# Nanobody substitutions against a clostridial DUF1292 protein

The target is a DUF1292 domain-containing protein from *Clostridium*.

Target sequence: MDFSSLVIMEKDKENGVIKGELGSYSVLEGTNFVKKLYCVDGDVSLFFDTDKDVLEWEFSAIYDLFNVEALTSLGYIVEEFDEEYNPTWVVKFKFDEEHEEMRAVLNEVCSIIDKQMKKVFEDIKGKEEDYK

Starting nanobody, numbered sequentially rather than by an antibody scheme: EVQLVESGGGVVQPGGSLRLSCAASGFTVSDAYLYWYRQAAGIERELIASITNDGDTKYVDSVKGRFTISRDNSENTMYLQMNSLRAEDTGLYYCAAYIFGDDIPEILYWGQGTLVTVSS

Computed backbone of the complex, before any changes:
């Protein structure tokens, strides 16, 4: 798919109910990895995973080798979300009411996710015995 | 499988009307926020109308008063009624859905688009 939009939904802090849409943003690449995207009290959470089911050994290898520093070196908060079948992370940043600024952040994050996800699948090749 | 299929596009004269449909499968439209986007040549897709699961609607200024988004839960279908069409309304129209559910990614799902041409 050569076009994608991401929608930031506002969630109520207390009950998790969707309060409405805060914005819709064109994102060039990496959106296939994004699985949840919402905002609570100005704090955006972007969840991404491998976009495909991984084998048991791959699960451990990908969590071990994924280059989280590509995001954290730019000031993003990145945490593992160990409640899913596939390796999943959450990226946290502040909501920006300026449309182009928010779009720039989403594009930066998603571009890095796309690159680092492709890289990690290459990096784990040949490491099955290390993670069995 | 989530699927959205638009229909109802075509050629219409300025001032005319057209009704677009978006048939949904793999989810219930009452469990989603639903959207219409359009894309004119050389321009990024723009959101033009939305409807929440509670029925609240929103429109961009350029279509307010002319376009009406609605949904029919019994047919699992969303609609866009377009009146007083103008040349600048020409473009590819996409429906999209943000689906609520524990087992479904919370992202926007897209249809393939239906072409609307407003010309004399």
């Amino acid at each position: 798919m050569d076009f994608s939009s991401l929608v930031i939904m506002e969630k109520d802090k207390e009950n998790g109910v969707i309060k409405g849409e805060l914005g819709s943003y064109s994102v060039l690449e990496g959106t296939n990895f994004v699985k949840k995207l919402y905002c609570v009290d100005g704090d955006v959470s972007l969840f991404f995973d491998t976009d495909k089911d991984v084998l048991e050994w791959e699960f451990s290898a990908i969590y071990d080798l994924f280059n989280v520093e590509a995001l954290t070196s730019l000031g993003y908060i990145v945490e593992e979300f160990d409640e899913e079948y596939n390796p999943t992370w959450v990226v946290k940043f502040k909501f920006d009411e300026e449309h182009e600024e928010m779009r720039a952040v989403l594009n930066e994050v998603c571009s890095i996710i796309d690159k680092q996800m492709k890289k990690v699948f290459e990096d784990i090749k040949g490491k099955e015995e290390d993670y069995k | 499988e989530v699927q959205l299929v638009e229909s109802g596009g075509g050629v219409v004269q300025p001032g005319g009307s057209l009704r677009l449909s978006c048939a949904a499968s793999g989810f219930t439209v009452s469990d989603a926020y639903l959207y219409w986007y359009r894309q004119a040549a050389g321009i990024e897709r723009e959101l033009i109308a939305s409807i929440t699961n509670d029925g609240d609607t929103k429109y961009v200024d350029s279509v307010k008063g002319r376009f009406t988004i609605s949904r029919d839960n019994s047919e699992n279908t969303m609609y866009l009624q377009m009146n007083s069409l103008r040349a600048e309304d020409t473009g590819l129209y996409y429906c999209a859905a943000y689906i609520f559910g524990d087992d479904i990614p919370e992202i926007l799902y897209w249809g393939q688009g239906t072409l609307v041409t407003v010309s004399s």

Every structure and binding outcome here is a computational prediction, and none comes from an experiment.

## CDR2

The starting design is the first baseline. What does K58→N do in the binder's CDR2?

Result: It is predicted to be deleterious. K58 has no stable contact with the target, and the mutant cannot be placed with confidence, so the contacts do not explain the loss.

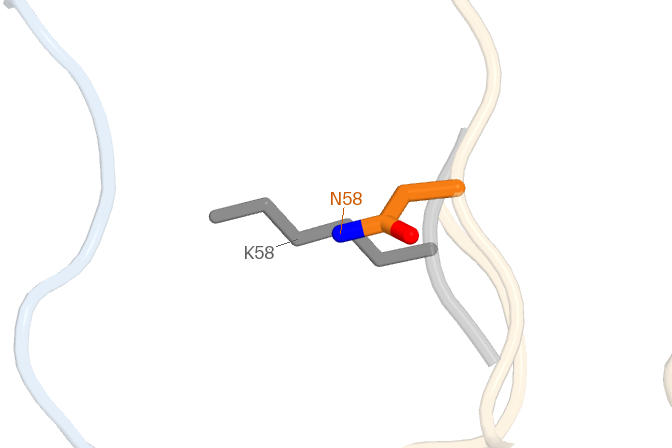
K58→N, with the old side chain gray and the new one orange; target residues, blue in these close-ups, are too distant to appear here. Each close-up shows one of several predicted models, with close polar atoms joined by dashes; the text goes by what most predictions agree on, which may be fewer bonds.

## CDR3 and the target's strands

How does the binder respond to I107→Q in CDR3?

Result: This mutant is predicted to be deleterious. I107 rests against target V34 and K35, whereas the glutamine version has no reliable binding mode. A polar amide may be a poor partner for valine and the hydrocarbon stem of lysine.

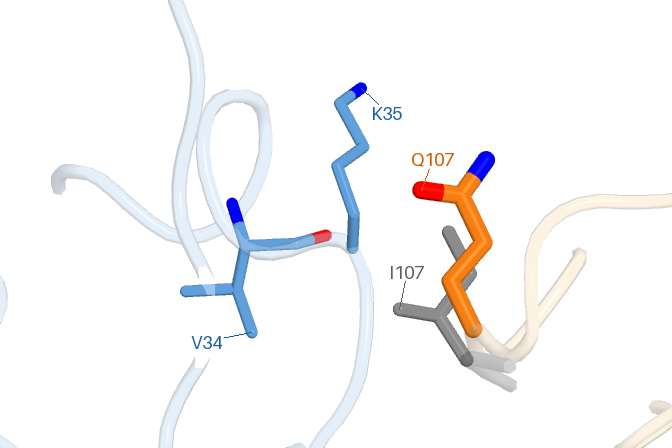
Binder I107→Q beside target V34 and K35.

What follows from Y98→D, earlier in the same loop?

Result: The prediction is strongly deleterious. Y98 lies against target M9, and with aspartate the complex becomes uncertain. Aromatic rings pair well with methionine, so a short, charged side chain probably gives up useful nonpolar contact.

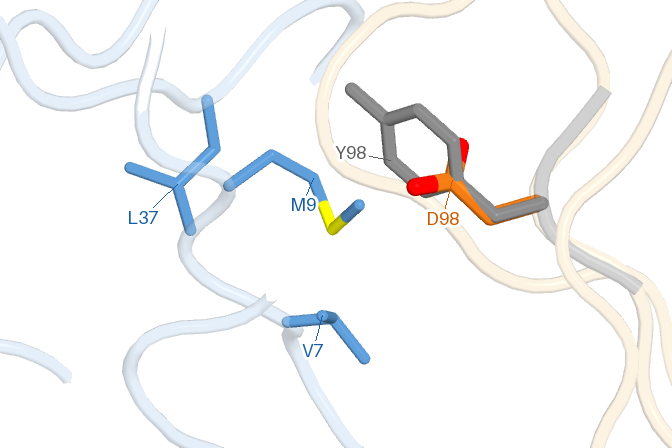
Binder Y98→D, overlaid on the baseline pose, with target V7, M9 and L37.

What if binder position 107 takes an aromatic ring, through I107→Y?

Result: The substitution is predicted to be deleterious. No dependable arrangement replaces isoleucine's contact with target V34 and K35. Tyrosine offers ample nonpolar surface, which suggests that size and shape also matter here.

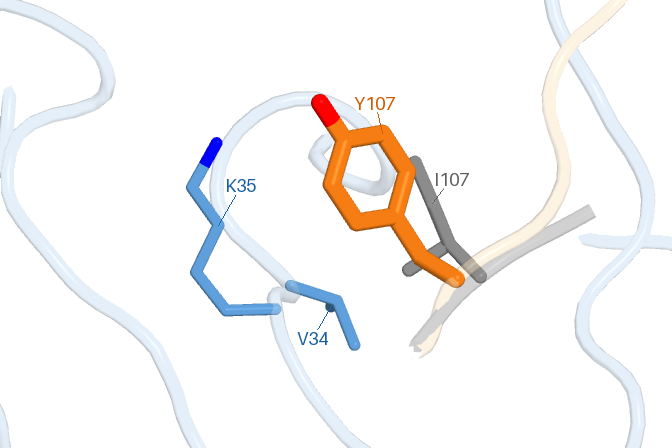
Binder I107→Y beside target V34 and K35.

How does a negative charge, I107→D, fare at that position?

Result: It is predicted to be strongly deleterious. Aspartate could in principle pair with target K35, but the mutant has no well-defined placement. The likely lesson is that I107 uses this lysine, along with V34, as a nonpolar surface.

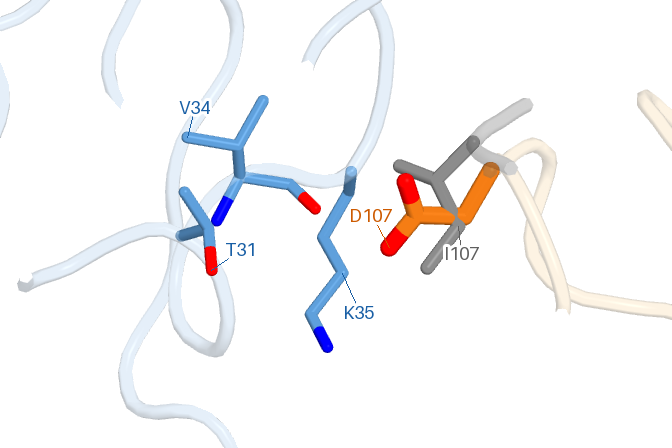
Binder I107→D, overlaid on the baseline pose, with target T31, V34 and K35.

What is the effect of E106→Y at the neighbouring binder position?

Result: A deleterious effect is predicted. E106 forms a salt bridge with target K11, leans on K36 and makes a backbone-to-backbone hydrogen bond with K35. The mutant's contacts are uncertain, but a neutral tyrosine cannot supply that salt bridge.

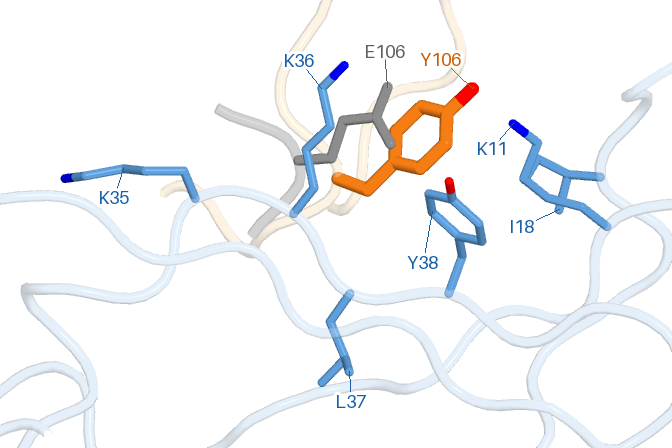
Binder E106→Y among target K11, I18, K35, K36, L37 and Y38.

And if the charge is reversed with E106→K?

Result: This too is predicted to be deleterious, leaving the starting design as the baseline. No trustworthy complex emerges. Lysine would bring positive charge close to target K11, K35 and K36, plausibly turning attraction into repulsion.

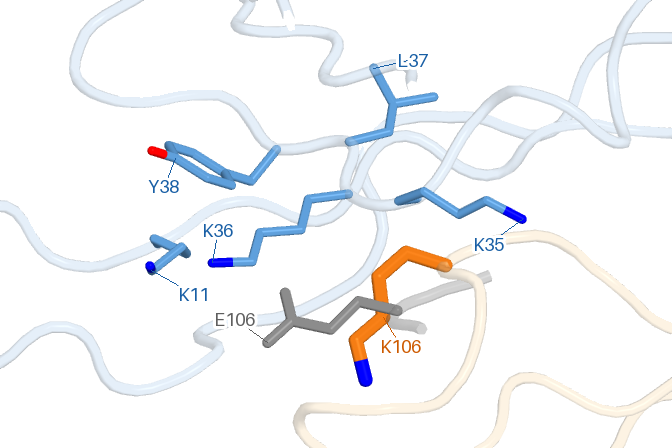
Binder E106→K among target K11, K35, K36, L37 and Y38.

## The target's M9 surface and lysine cluster

What happens when Y35→F removes a hydroxyl from the binder's CDR1?

Result: The substitution is predicted to be strongly beneficial, and this mutant becomes the baseline. Y35 touches target E21 and hydrogen-bonds to it, while F35 sits against M9 in a shifted pose.

The binder's framework adjusts too. Y37 moves its hydrogen bond from target S24 to E21, and E44 gains packing and a hydrogen bond to the backbone at target S26. Binder Y33 and F100 lose their contacts with M9 and I18, respectively. Removing the hydroxyl seems to free the ring for a nonpolar partner, though the benefit may come from the whole rearrangement.

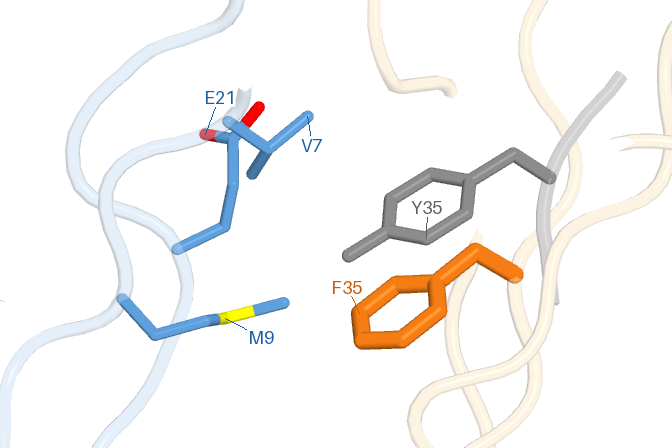
Binder Y35→F with target V7, M9 and E21.

On this baseline, what does shortening the binder's acid with E106→D do?

Result: It is predicted to be strongly deleterious. E106 now forms salt bridges with target K11 and K36, and its backbone pairs with those of K35 and L37. Aspartate keeps the K11 bridge and still touches K36, but loses the K36 bridge and the backbone bonds. Binder E44 also stops packing against target R103. Glutamate's extra methylene apparently lets the acid reach both lysines while the backbone stays paired.

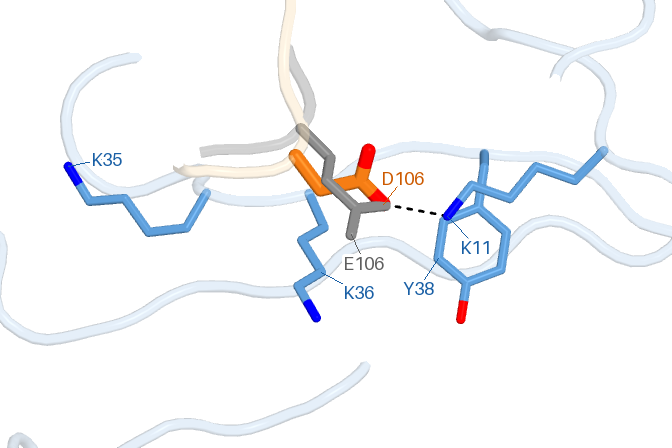
Binder E106→D with target K11, K35, K36 and Y38.

How does an aliphatic side chain, F35→L, compare with the ring in CDR1?

Result: Leucine is predicted to be deleterious. It gives up phenylalanine's contact with target M9 and only grazes E21. Binder Y33 picks up target M9 and G20, and binder F100 regains I18, yet these gains do not compensate. Position 35 appears to benefit from the reach and flat face of a ring.

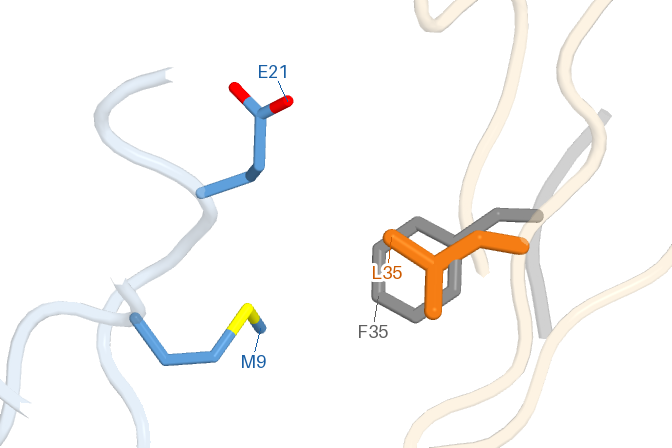
Binder F35→L with target M9 and E21.

What does E106→Y do now that the binder carries F35?

Result: Here it is predicted to be strongly deleterious. The glutamate's salt bridges and backbone pairing give way to a complex too uncertain to interpret. Tyrosine fares poorly on both baselines, consistent with a need for negative charge beside these target lysines.

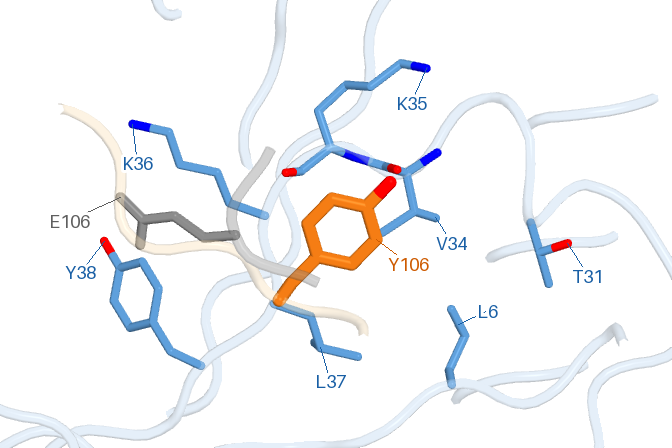
Binder E106→Y, overlaid on the baseline pose, with target residues including K35, K36, L37 and Y38.

## CDR3 against target V7 and K35

What comes of trimming the binder's CDR3 with L108→V?

Result: The mutant is predicted to be beneficial and takes over as the baseline. Valine contacts target V7 and M9, just as leucine does, and the gains appear elsewhere. Binder R45 makes a backbone hydrogen bond to target S24, binder F100 returns to I18, and binder W110 hydrogen-bonds to the backbone of S5. The smaller side chain may let the surrounding residues settle closer.

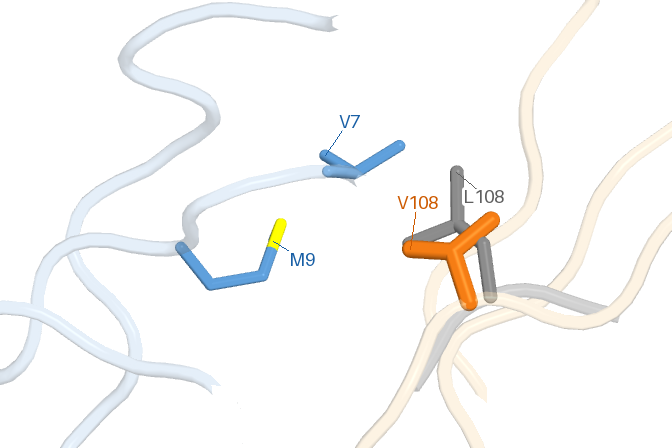
Binder L108→V with target V7 and M9.

How does P105→D, nearby in the loop, affect the binder?

Result: A beneficial effect is predicted, and D105 joins the baseline. Both proline and aspartate lie against target K35, and no new salt bridge appears, so the contacts alone do not explain the gain. General attraction to the lysine-rich surface is one possibility.

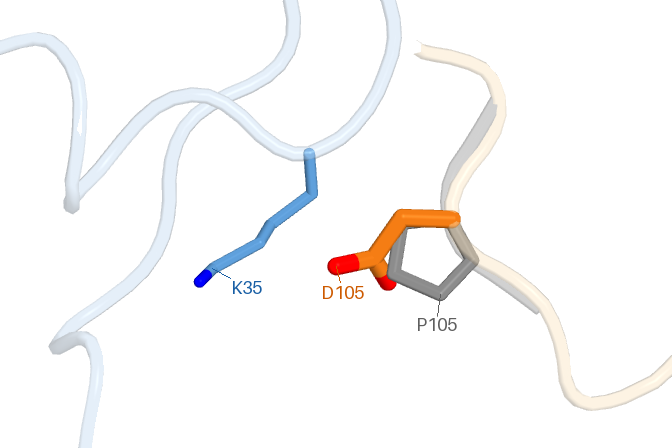
Binder P105→D beside target K35.

What about a large aromatic residue there, D105→W?

Result: It is predicted to be deleterious, so aspartate stays. Tryptophan touches the same target K35 and finds no additional partner. The loss would fit a preference for negative charge or for a compact side chain, but the contacts settle neither.

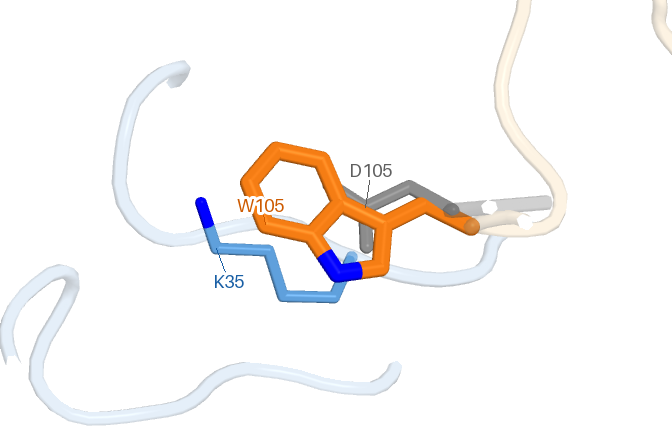
Binder D105→W beside target K35.

What happens when I107→L swaps the binder's isoleucine for its isomer?

Result: The swap is predicted to be strongly deleterious. Leucine meets the same target residues, V34, K35 and K36, but neighbouring binder E106 loses its salt bridge to K36. Moving the side chain's branch point may disturb the local geometry enough to separate that pair.

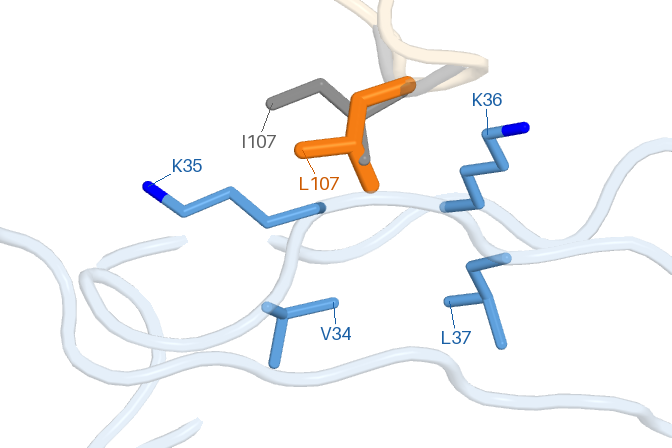
Binder I107→L with target V34, K35, K36 and L37.

## The whole interface

The best design carries Y35→F, P105→D and L108→V. Together they are predicted to be strongly beneficial relative to the start, and the interface is modelled with confidence.

Final sequence: EVQLVESGGGVVQPGGSLRLSCAASGFTVSDAYLFWYRQAAGIERELIASITNDGDTKYVDSVKGRFTISRDNSENTMYLQMNSLRAEDTGLYYCAAYIFGDDIDEIVYWGQGTLVTVSS

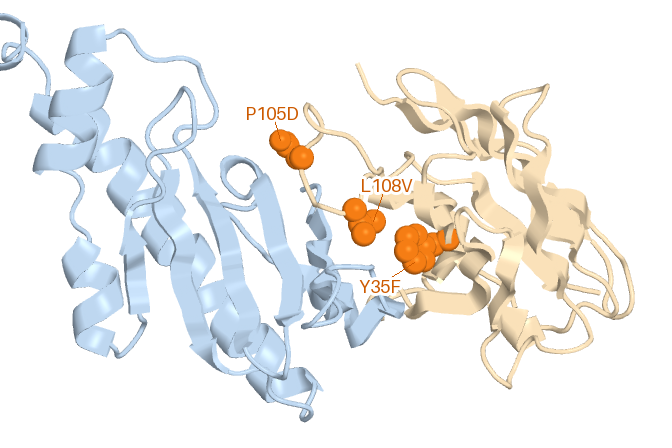
The final complex, with the target pale blue, the binder pale orange and side chains that differ from the start as orange spheres.

The predictions favor a CDR3 that pairs its backbone with the target strand from K35 to L37. Binder position 106 does best as glutamate, with the charge and length to reach target K11 and K36. Position 107 does best as isoleucine against target V34, K35 and K36, and position 105 favors aspartate over proline or tryptophan.

Across the nonpolar surface of target V7, M9 and I18, the favored binder residues are phenylalanine at 35, tyrosine at 98 and a compact valine at 108. The modelled interface also joins binder Y37 to target E21, binder E44 to S26, H99 and R103, binder F100 to I18, and binder W110 to S5 and V7, although no substitution tests these positions.

The predictions argue against shortening, neutralizing or reversing the acid at 106, and against polar or aromatic residues, or even leucine, at 107. They also disfavor tyrosine or leucine at 35, aspartate at 98 and, for no evident structural reason, asparagine at 58.